# Designing a minibinder against co-chaperonin GroES

The target is co-chaperonin GroES from Coprobacillaceae.

Target sequence: MLKPLNKNIVLKKEEVENKTASGIILTTETKSLPTVGEVVAVGPQCENDLKEKDRVVFKEYSGTKVKLDGVEYIVIDEKDVLACIE

Starting binder: SNNEPFHLMDAMWYLLRNFRRSKSGRLRMAILEIFGNVAERLGISVPELIREIEEYMAERERRAAQQ

The two are predicted to dock like this:
Amino acid sequence: MLKPLNKNIVLKKEEVENKTASGIILTTETKSLPTVGEVVAVGPQCENDLKEKDRVVFKEYSGTKVKLDGVEYIVIDEKDVLACIE
Amino acid sequence: SNNEPFHLMDAMWYLLRNFRRSKSGRLRMAILEIFGNVAERLGISVPELIREIEEYMAERERRAAQQ
Repeated sequence: MLKPLNKNIVLKKEEVENKTASGIILTTETKSLPTVGEVVAVGPQCENDLKEKDRVVFKEYSGTKVKLDGVEYIVIDEKDVLACIE
Repeated sequence: SNNEPFHLMDAMWYLLRNFRRSKSGRLRMAILEIFGNVAERLGISVPELIREIEEYMAERERRAAQQ
């Protein structure tokens, strides 16, 4: 299990559909699209009130991808978490 | 019940809501950057994108009411 240090947060990316509901179609190109992740672990110096199982919005491809035991995680600075889904 | 996959426009709605609620200049600028990039790819202005996000959420709420 990854244990984040400092103000880092470990996320597991969720599937996000980009199908049109109102006529907007967004591609999966490398630009900064928003995406969603589930919080797996919170670093000891984090000041945001995030907890395991919270769902958050962050910029796709921000943070660092880490693959451990066949599972892909993202380690991201809490300042790069843009919203919490309630 | 909403066990359906998360739609990209739902993520956009949460960003818009947080942009409006936050006093953090860093957060607001990060969200505006995302809005600018998405609007550019779609060939629309940021105000038009915001309207699309709001229309998406309004339509979703109407469907949830099933009236």

All structures and outcomes here are computed rather than measured, so read every effect on binding as a prediction.

## Helices 2 and 3 near the target's I24 loop

The first variant makes the replacement L42V in binder helix 2, where leucine rests against target I24 and L26. The mutant's predicted binding is preserved, and the starting design remains the incumbent, the best design so far. The shorter valine only grazes target I24, I25 and L26, which suggests that close packing here contributes little.

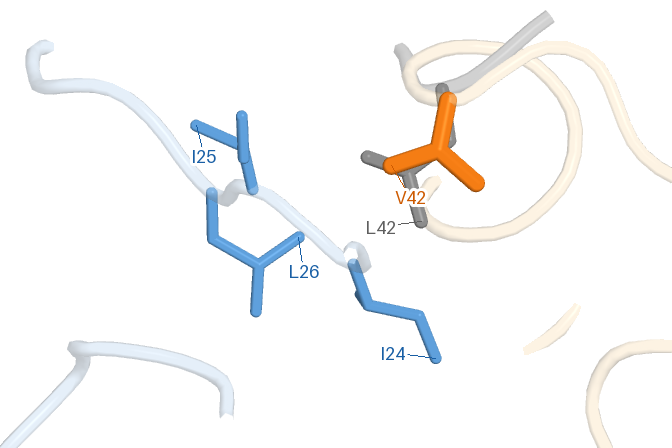
L42V beside target I24, I25 and L26, with the old side chain gray, the new one orange and target residues blue. Throughout, dashed lines are the polar contacts of just the one model drawn; the text goes by what most predictions agree on, which may be fewer bonds.

Next is E52Y in binder helix 3, where the glutamate has no consistent partner on the target. In predicted standing, this variant matches the incumbent and is not kept. Tyrosine finds no lasting contact either, so its ring apparently adds nothing to the interface.

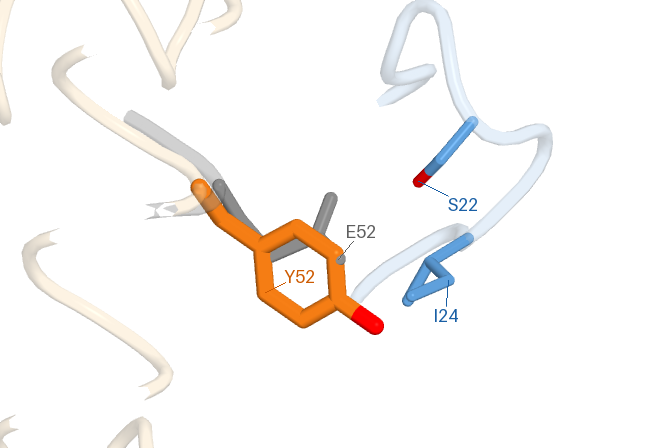
E52Y with target S22 and I24.

E52A trims the same unengaged glutamate to a methyl group. The modelled hold on the target is neither tighter nor looser, and E52 stays. Alanine also lacks a steady contact. With large and small side chains faring alike, the position seems to have little influence.

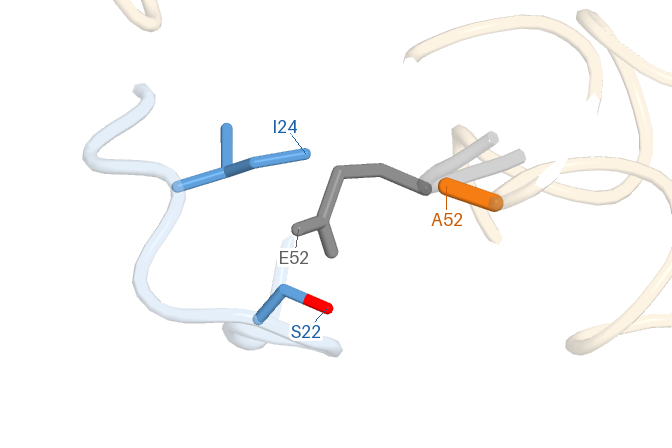
E52A with target S22 and I24.

## Helices 1 and 2 along the target loop from T20 to P34

I34Q puts an amide in binder helix 2, where isoleucine lies against target P34 and K59. Predicted target engagement improves, making this the incumbent. Glutamine keeps both contacts, adds target L33 and hydrogen-bonds to target S32.

The site probably rewards a side chain that can both pack and hydrogen-bond. Other shifts may contribute: binder M9 reaches target T20, and binder N37 picks up target K31 and the S32 backbone, while binder H7 and L8 lose some packing.

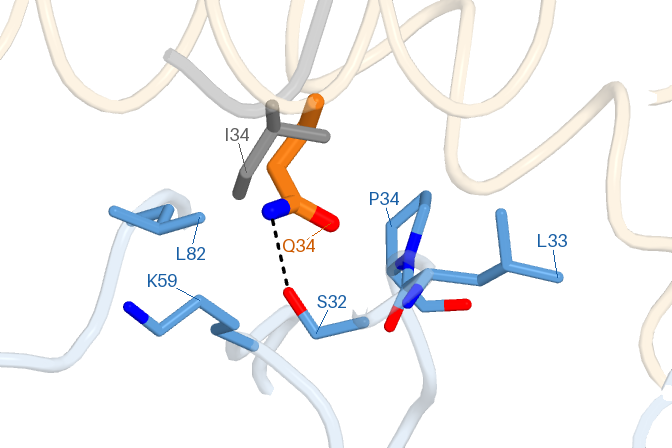
I34Q among target S32, L33, P34, K59 and L82.

N37D replaces the helix 2 asparagine that now touches target K31 and hydrogen-bonds to the backbone of target S32. Carrying it, the binder is expected to be weaker than the incumbent, so N37 stays. Aspartate merely brushes target S32 and K59, and binder V38 and R41 lose contacts along the same loop. The two side chains are nearly the same size, so the added charge or missing hydrogen-bond donor is the likely cause.

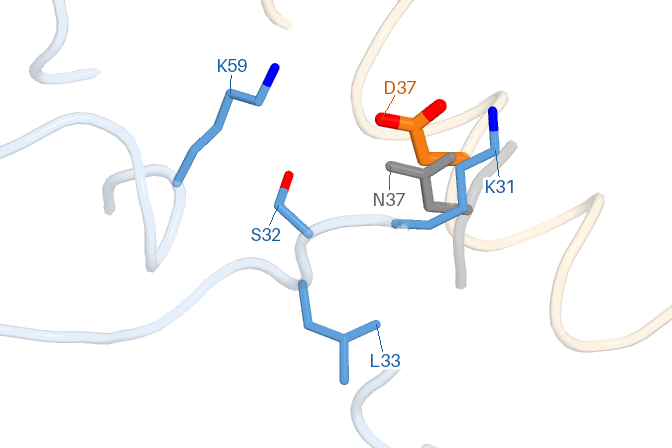
N37D near target K31, S32, L33 and K59.

In binder helix 1, M9F swaps a flexible methionine, which touches target T20, for an aromatic ring. Computed affinity increases, and M9F joins I34Q in the incumbent. Phenylalanine only skims target T20, while binder E52 loses hydrogen bonds it had by now formed with the backbone of target A21 and S22. These contacts do not explain the gain.

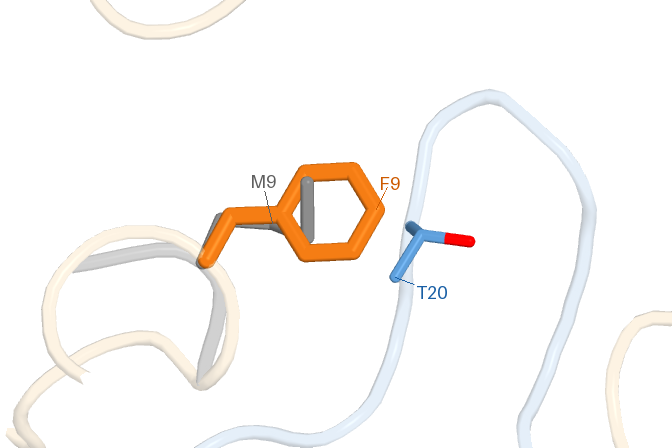
M9F beside target T20.

N37E puts a longer, acidic side chain in place of the asparagine that meets target K31 and the S32 backbone. The mutant's predicted binding is greatly diminished, and it is dropped. Glutamate forms a salt bridge with target K59, but the asparagine's contacts vanish, along with those of binder Q34 to target S32 and binder V38 to target P34. Both acids thus seem to unsettle the fit against this loop, and a new ion pair does not make up for it.

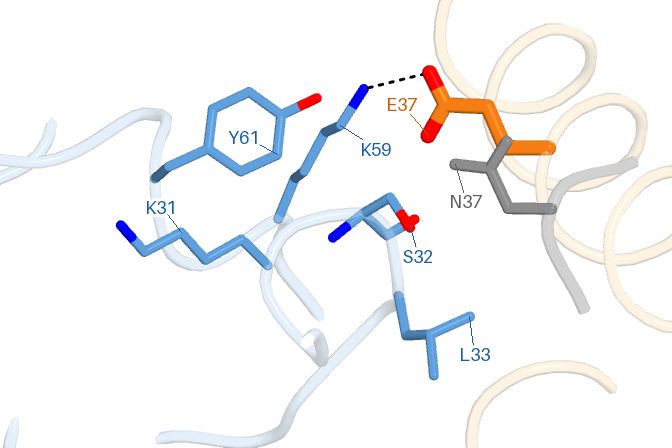
N37E with target K31, S32, L33, K59 and Y61.

## The binder's contacts with the target strands

F6D alters the binder's N-terminal loop, where phenylalanine sits against target V36, R55 and I85 and shares a backbone hydrogen bond with target E17. The variant is predicted to underperform the incumbent, so F6 stays. Aspartate holds no stable contact, and binder Y14 loses its hydrogen bond to the backbone of target E86. A small, charged group is probably a poor cover for this largely nonpolar patch.

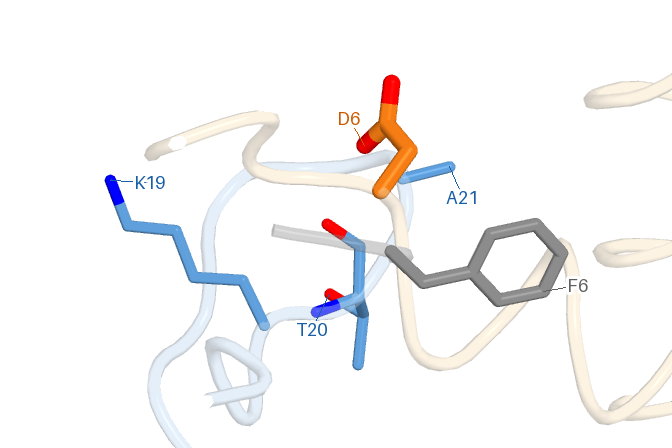
F6D with target K19, T20 and A21, the old binder overlaid on the new pose.

Q34Y/M57R changes two helices at once. Binder Q34 hydrogen-bonds to target S32 and touches target P34 and K59, while binder M57, in helix 3, has no regular target contact. The predicted hold is tighter, and both replacements pass into the incumbent.

Tyrosine hydrogen-bonds to both the side chain and backbone of target T35 and lies against target V57, whereas arginine finds no steady partner. Nearby packing shifts too, with binder F6 trading target R55 for V16 and binder R41 gaining target T30. Tyrosine's pairing of a ring with a hydroxyl is the more plausible explanation, but neither replacement is tested alone, so the credit belongs to the pair.

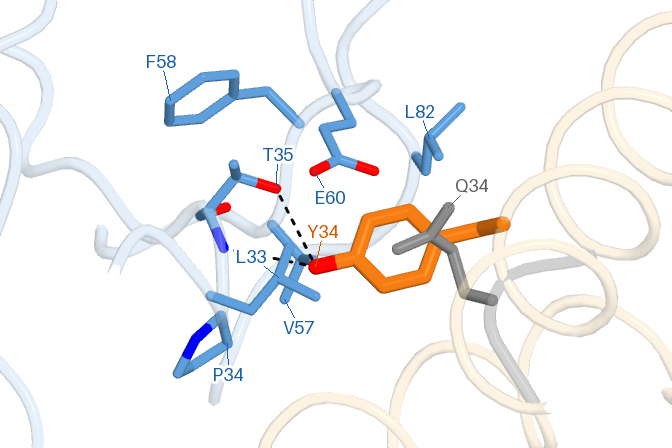
Q34Y among target L33, P34, T35, V57, F58, E60 and L82.

L27S puts a small polar residue in binder helix 2, where leucine meets target L82. Predicted engagement falls far below the incumbent's, and L27 is retained. No reliable bound arrangement emerges, so there are no new contacts to interpret. Losing the leucine pairing may remove a hydrophobic anchor, and serine may also destabilize the helix.

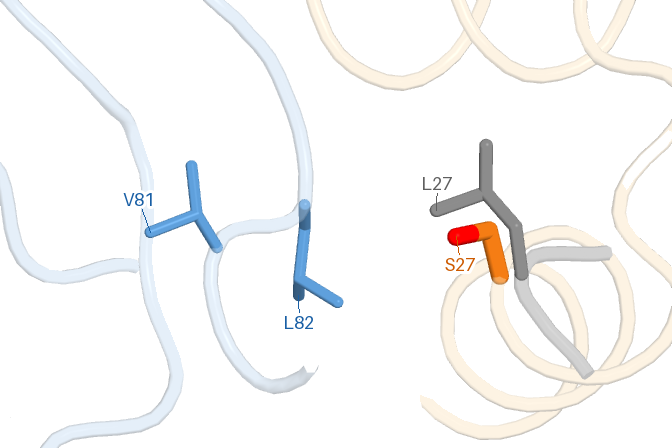
L27S with target V81 and L82.

N18L/L27F changes two binder residues around target L82. N18, in helix 1, hydrogen-bonds to its backbone and touches target A83, while L27 presses against it. Carrying both replacements, the binder is expected to be much weaker, and neither is kept. Its placement on the target is again uncertain. Leucine cannot supply the amide's hydrogen bond and phenylalanine may crowd the site, but either or both could be responsible.

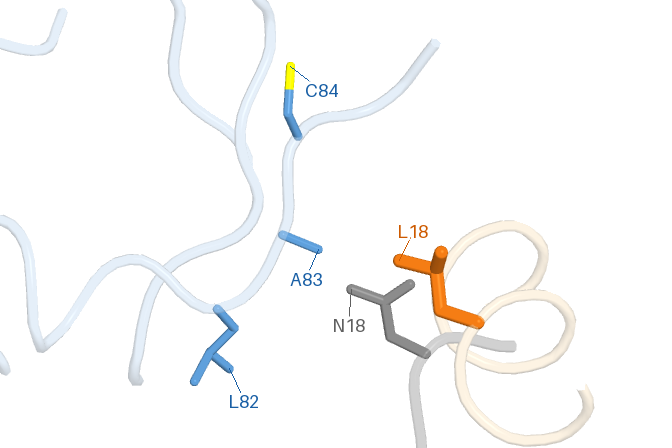
N18L with target L82, A83 and C84.

## The binder's N-terminal loop beside target E17 and K19

P5I replaces a binder proline that makes only glancing contact with target E17. Computed affinity decreases sharply, so P5 stays. The variant cannot be placed on the target with confidence, and so slight a contact does not account for the loss. One possibility is that proline's restricted backbone holds the loop in shape for neighboring binder F6.

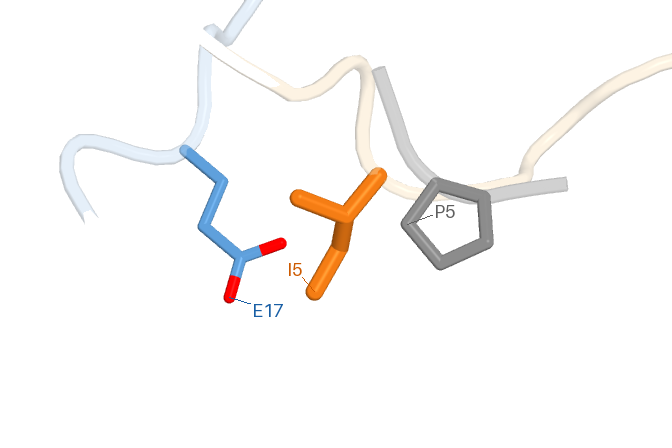
P5I beside target E17.

In H7N/E52F, the binder's loop histidine touches target K19 and hydrogen-bonds to its backbone, while the helix 3 glutamate rests on target I24 in this incumbent. The double mutant's predicted binding is preserved, leaving the incumbent unchanged. Asparagine reproduces both of histidine's interactions, and phenylalanine makes no persistent contact. This suggests that position 7 can work without a ring, and it fits the earlier tolerance at position 52.

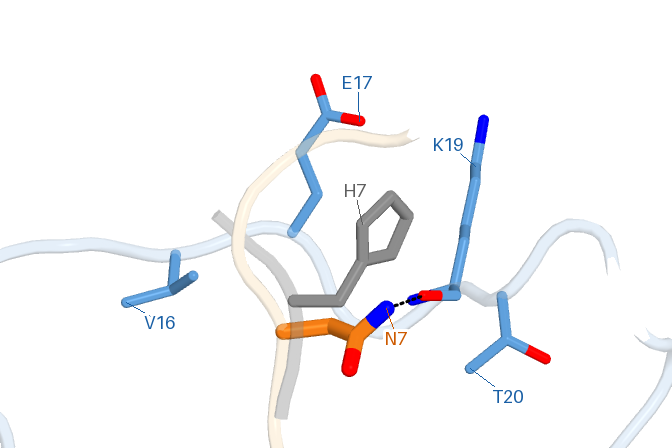
H7N with target V16, E17, K19 and T20.

## Helix 2 near target E60 and Y61

R41I removes a binder arginine that lies along target T30, forms a salt bridge with target E60 and hydrogen-bonds to target Y61. In the predictions it underperforms the incumbent by a wide margin, and R41 stays. Isoleucine only brushes target I25, T30 and L33, and the salt bridge from binder E33 to target K59 also disappears. Arginine's reach and charge probably support a polar network that a short hydrocarbon cannot maintain.

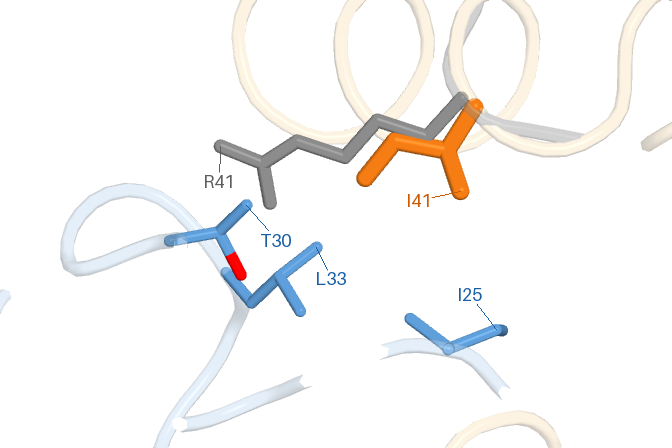
R41I with target I25, T30 and L33, the old binder overlaid on the new pose.

## Helix 1 and the loop leading into it

L8I moves the branch point of a helix 1 side chain that nestles against target L33 and P34. The modelled hold is looser, so L8 is retained. Isoleucine keeps both contacts and adds target L26 and a backbone hydrogen bond with target E17, which leaves the decline unexplained by contacts. Its branching close to the backbone may suit the helix less well.

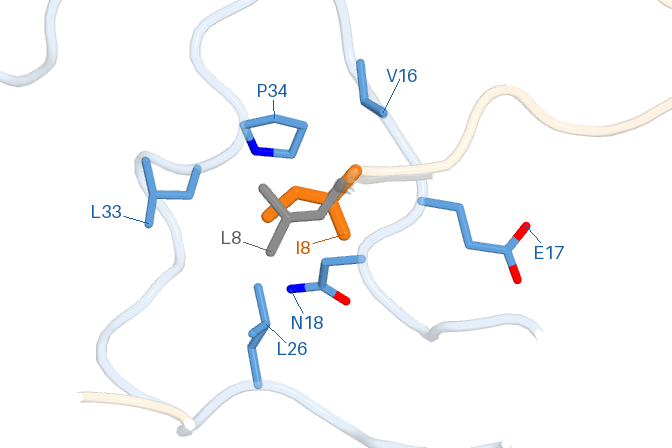
L8I among target V16, E17, N18, L26, L33 and P34.

Y14I replaces a helix 1 tyrosine that covers target I85 and E86 and hydrogen-bonds to the latter's backbone. Predicted engagement is greatly reduced, and the incumbent stands. Isoleucine keeps only the contact with target I85. Binder R17 also loses its salt bridge to target E86, and binder N18 its packing with target A83. Tyrosine's length and hydroxyl likely help seat this helix against the target's C-terminus.

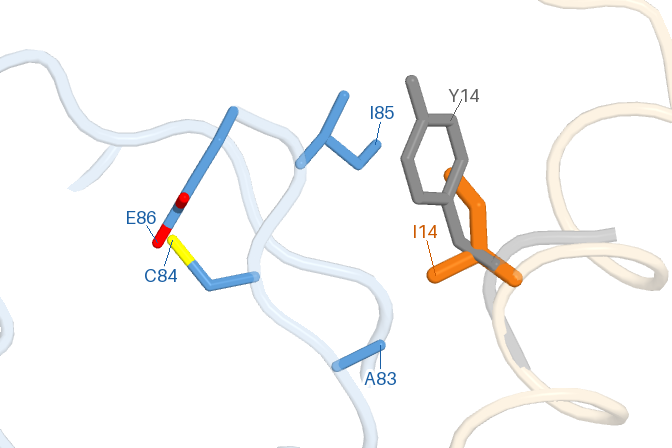
Y14I with target A83, C84, I85 and E86.

F6W enlarges the ring in the binder's loop, which now sits against target V16 and I85. Carrying it, the binder is predicted to be far weaker than the incumbent, so F6 stays. Tryptophan keeps both contacts and adds packing with target R55, a hydrogen bond to target E14 and a backbone hydrogen bond with target E17. However, binder F9, E33 and R41 lose their respective contacts with target I24, K59 and T30. The bulkier ring may gain locally while pushing the rest of the binder out of position.

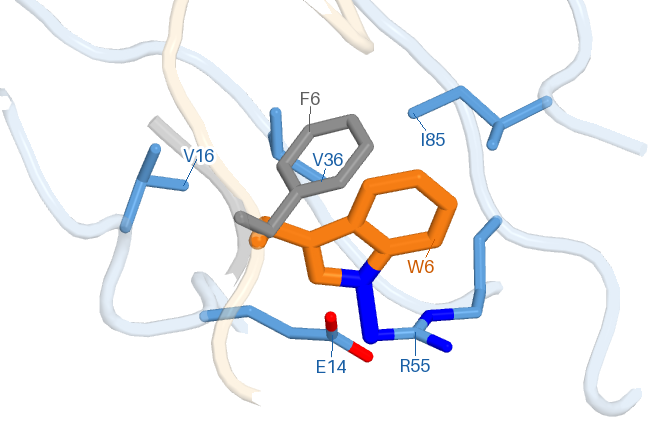
F6W among target E14, V16, V36, R55 and I85.

## The whole interface

The best design overall carries M9F/I34Y/M57R relative to the start and is predicted to bind far better, with a confidently modelled interface.

Final binder: SNNEPFHLFDAMWYLLRNFRRSKSGRLRMAILEYFGNVAERLGISVPELIREIEEYRAERERRAAQQ

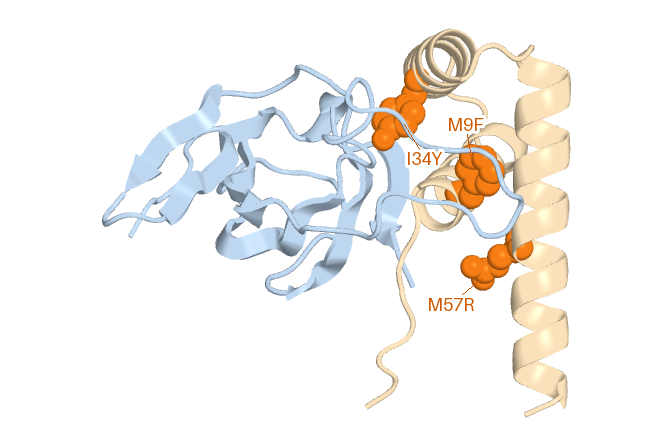
The final complex, with the target pale blue, the binder pale orange and the side chains that differ from the start as orange spheres.

The predictions favor a binder with closely fitted hydrophobic side chains: phenylalanine at position 6 against target V16 and I85, leucine at 8 against target L33 and P34, and leucine at 27 against target L82. Binder L15 and I31 also meet target L82, though neither is varied. Proline at 5 and phenylalanine at 9, which ends up against target I24, are preferred for less obvious reasons.

Around that packing, they favor side chains that also make polar bonds. These are tyrosine at binder position 14 for target E86 and arginine at 41 for target E60 and Y61. Tyrosine at 34 for target T35 and asparagine at 18 for the target L82 backbone fit the same pattern, although their evidence comes from paired replacements. Binder positions 7, 42 and 52 tolerate the alternatives tried.

The predictions argue against acids at binder position 37, aspartate or tryptophan at 6, serine at 27, and isoleucine at 5, 8, 14 or 41. More generally, they disfavor gaining a contact at one position at the expense of the fit along the rest of the interface.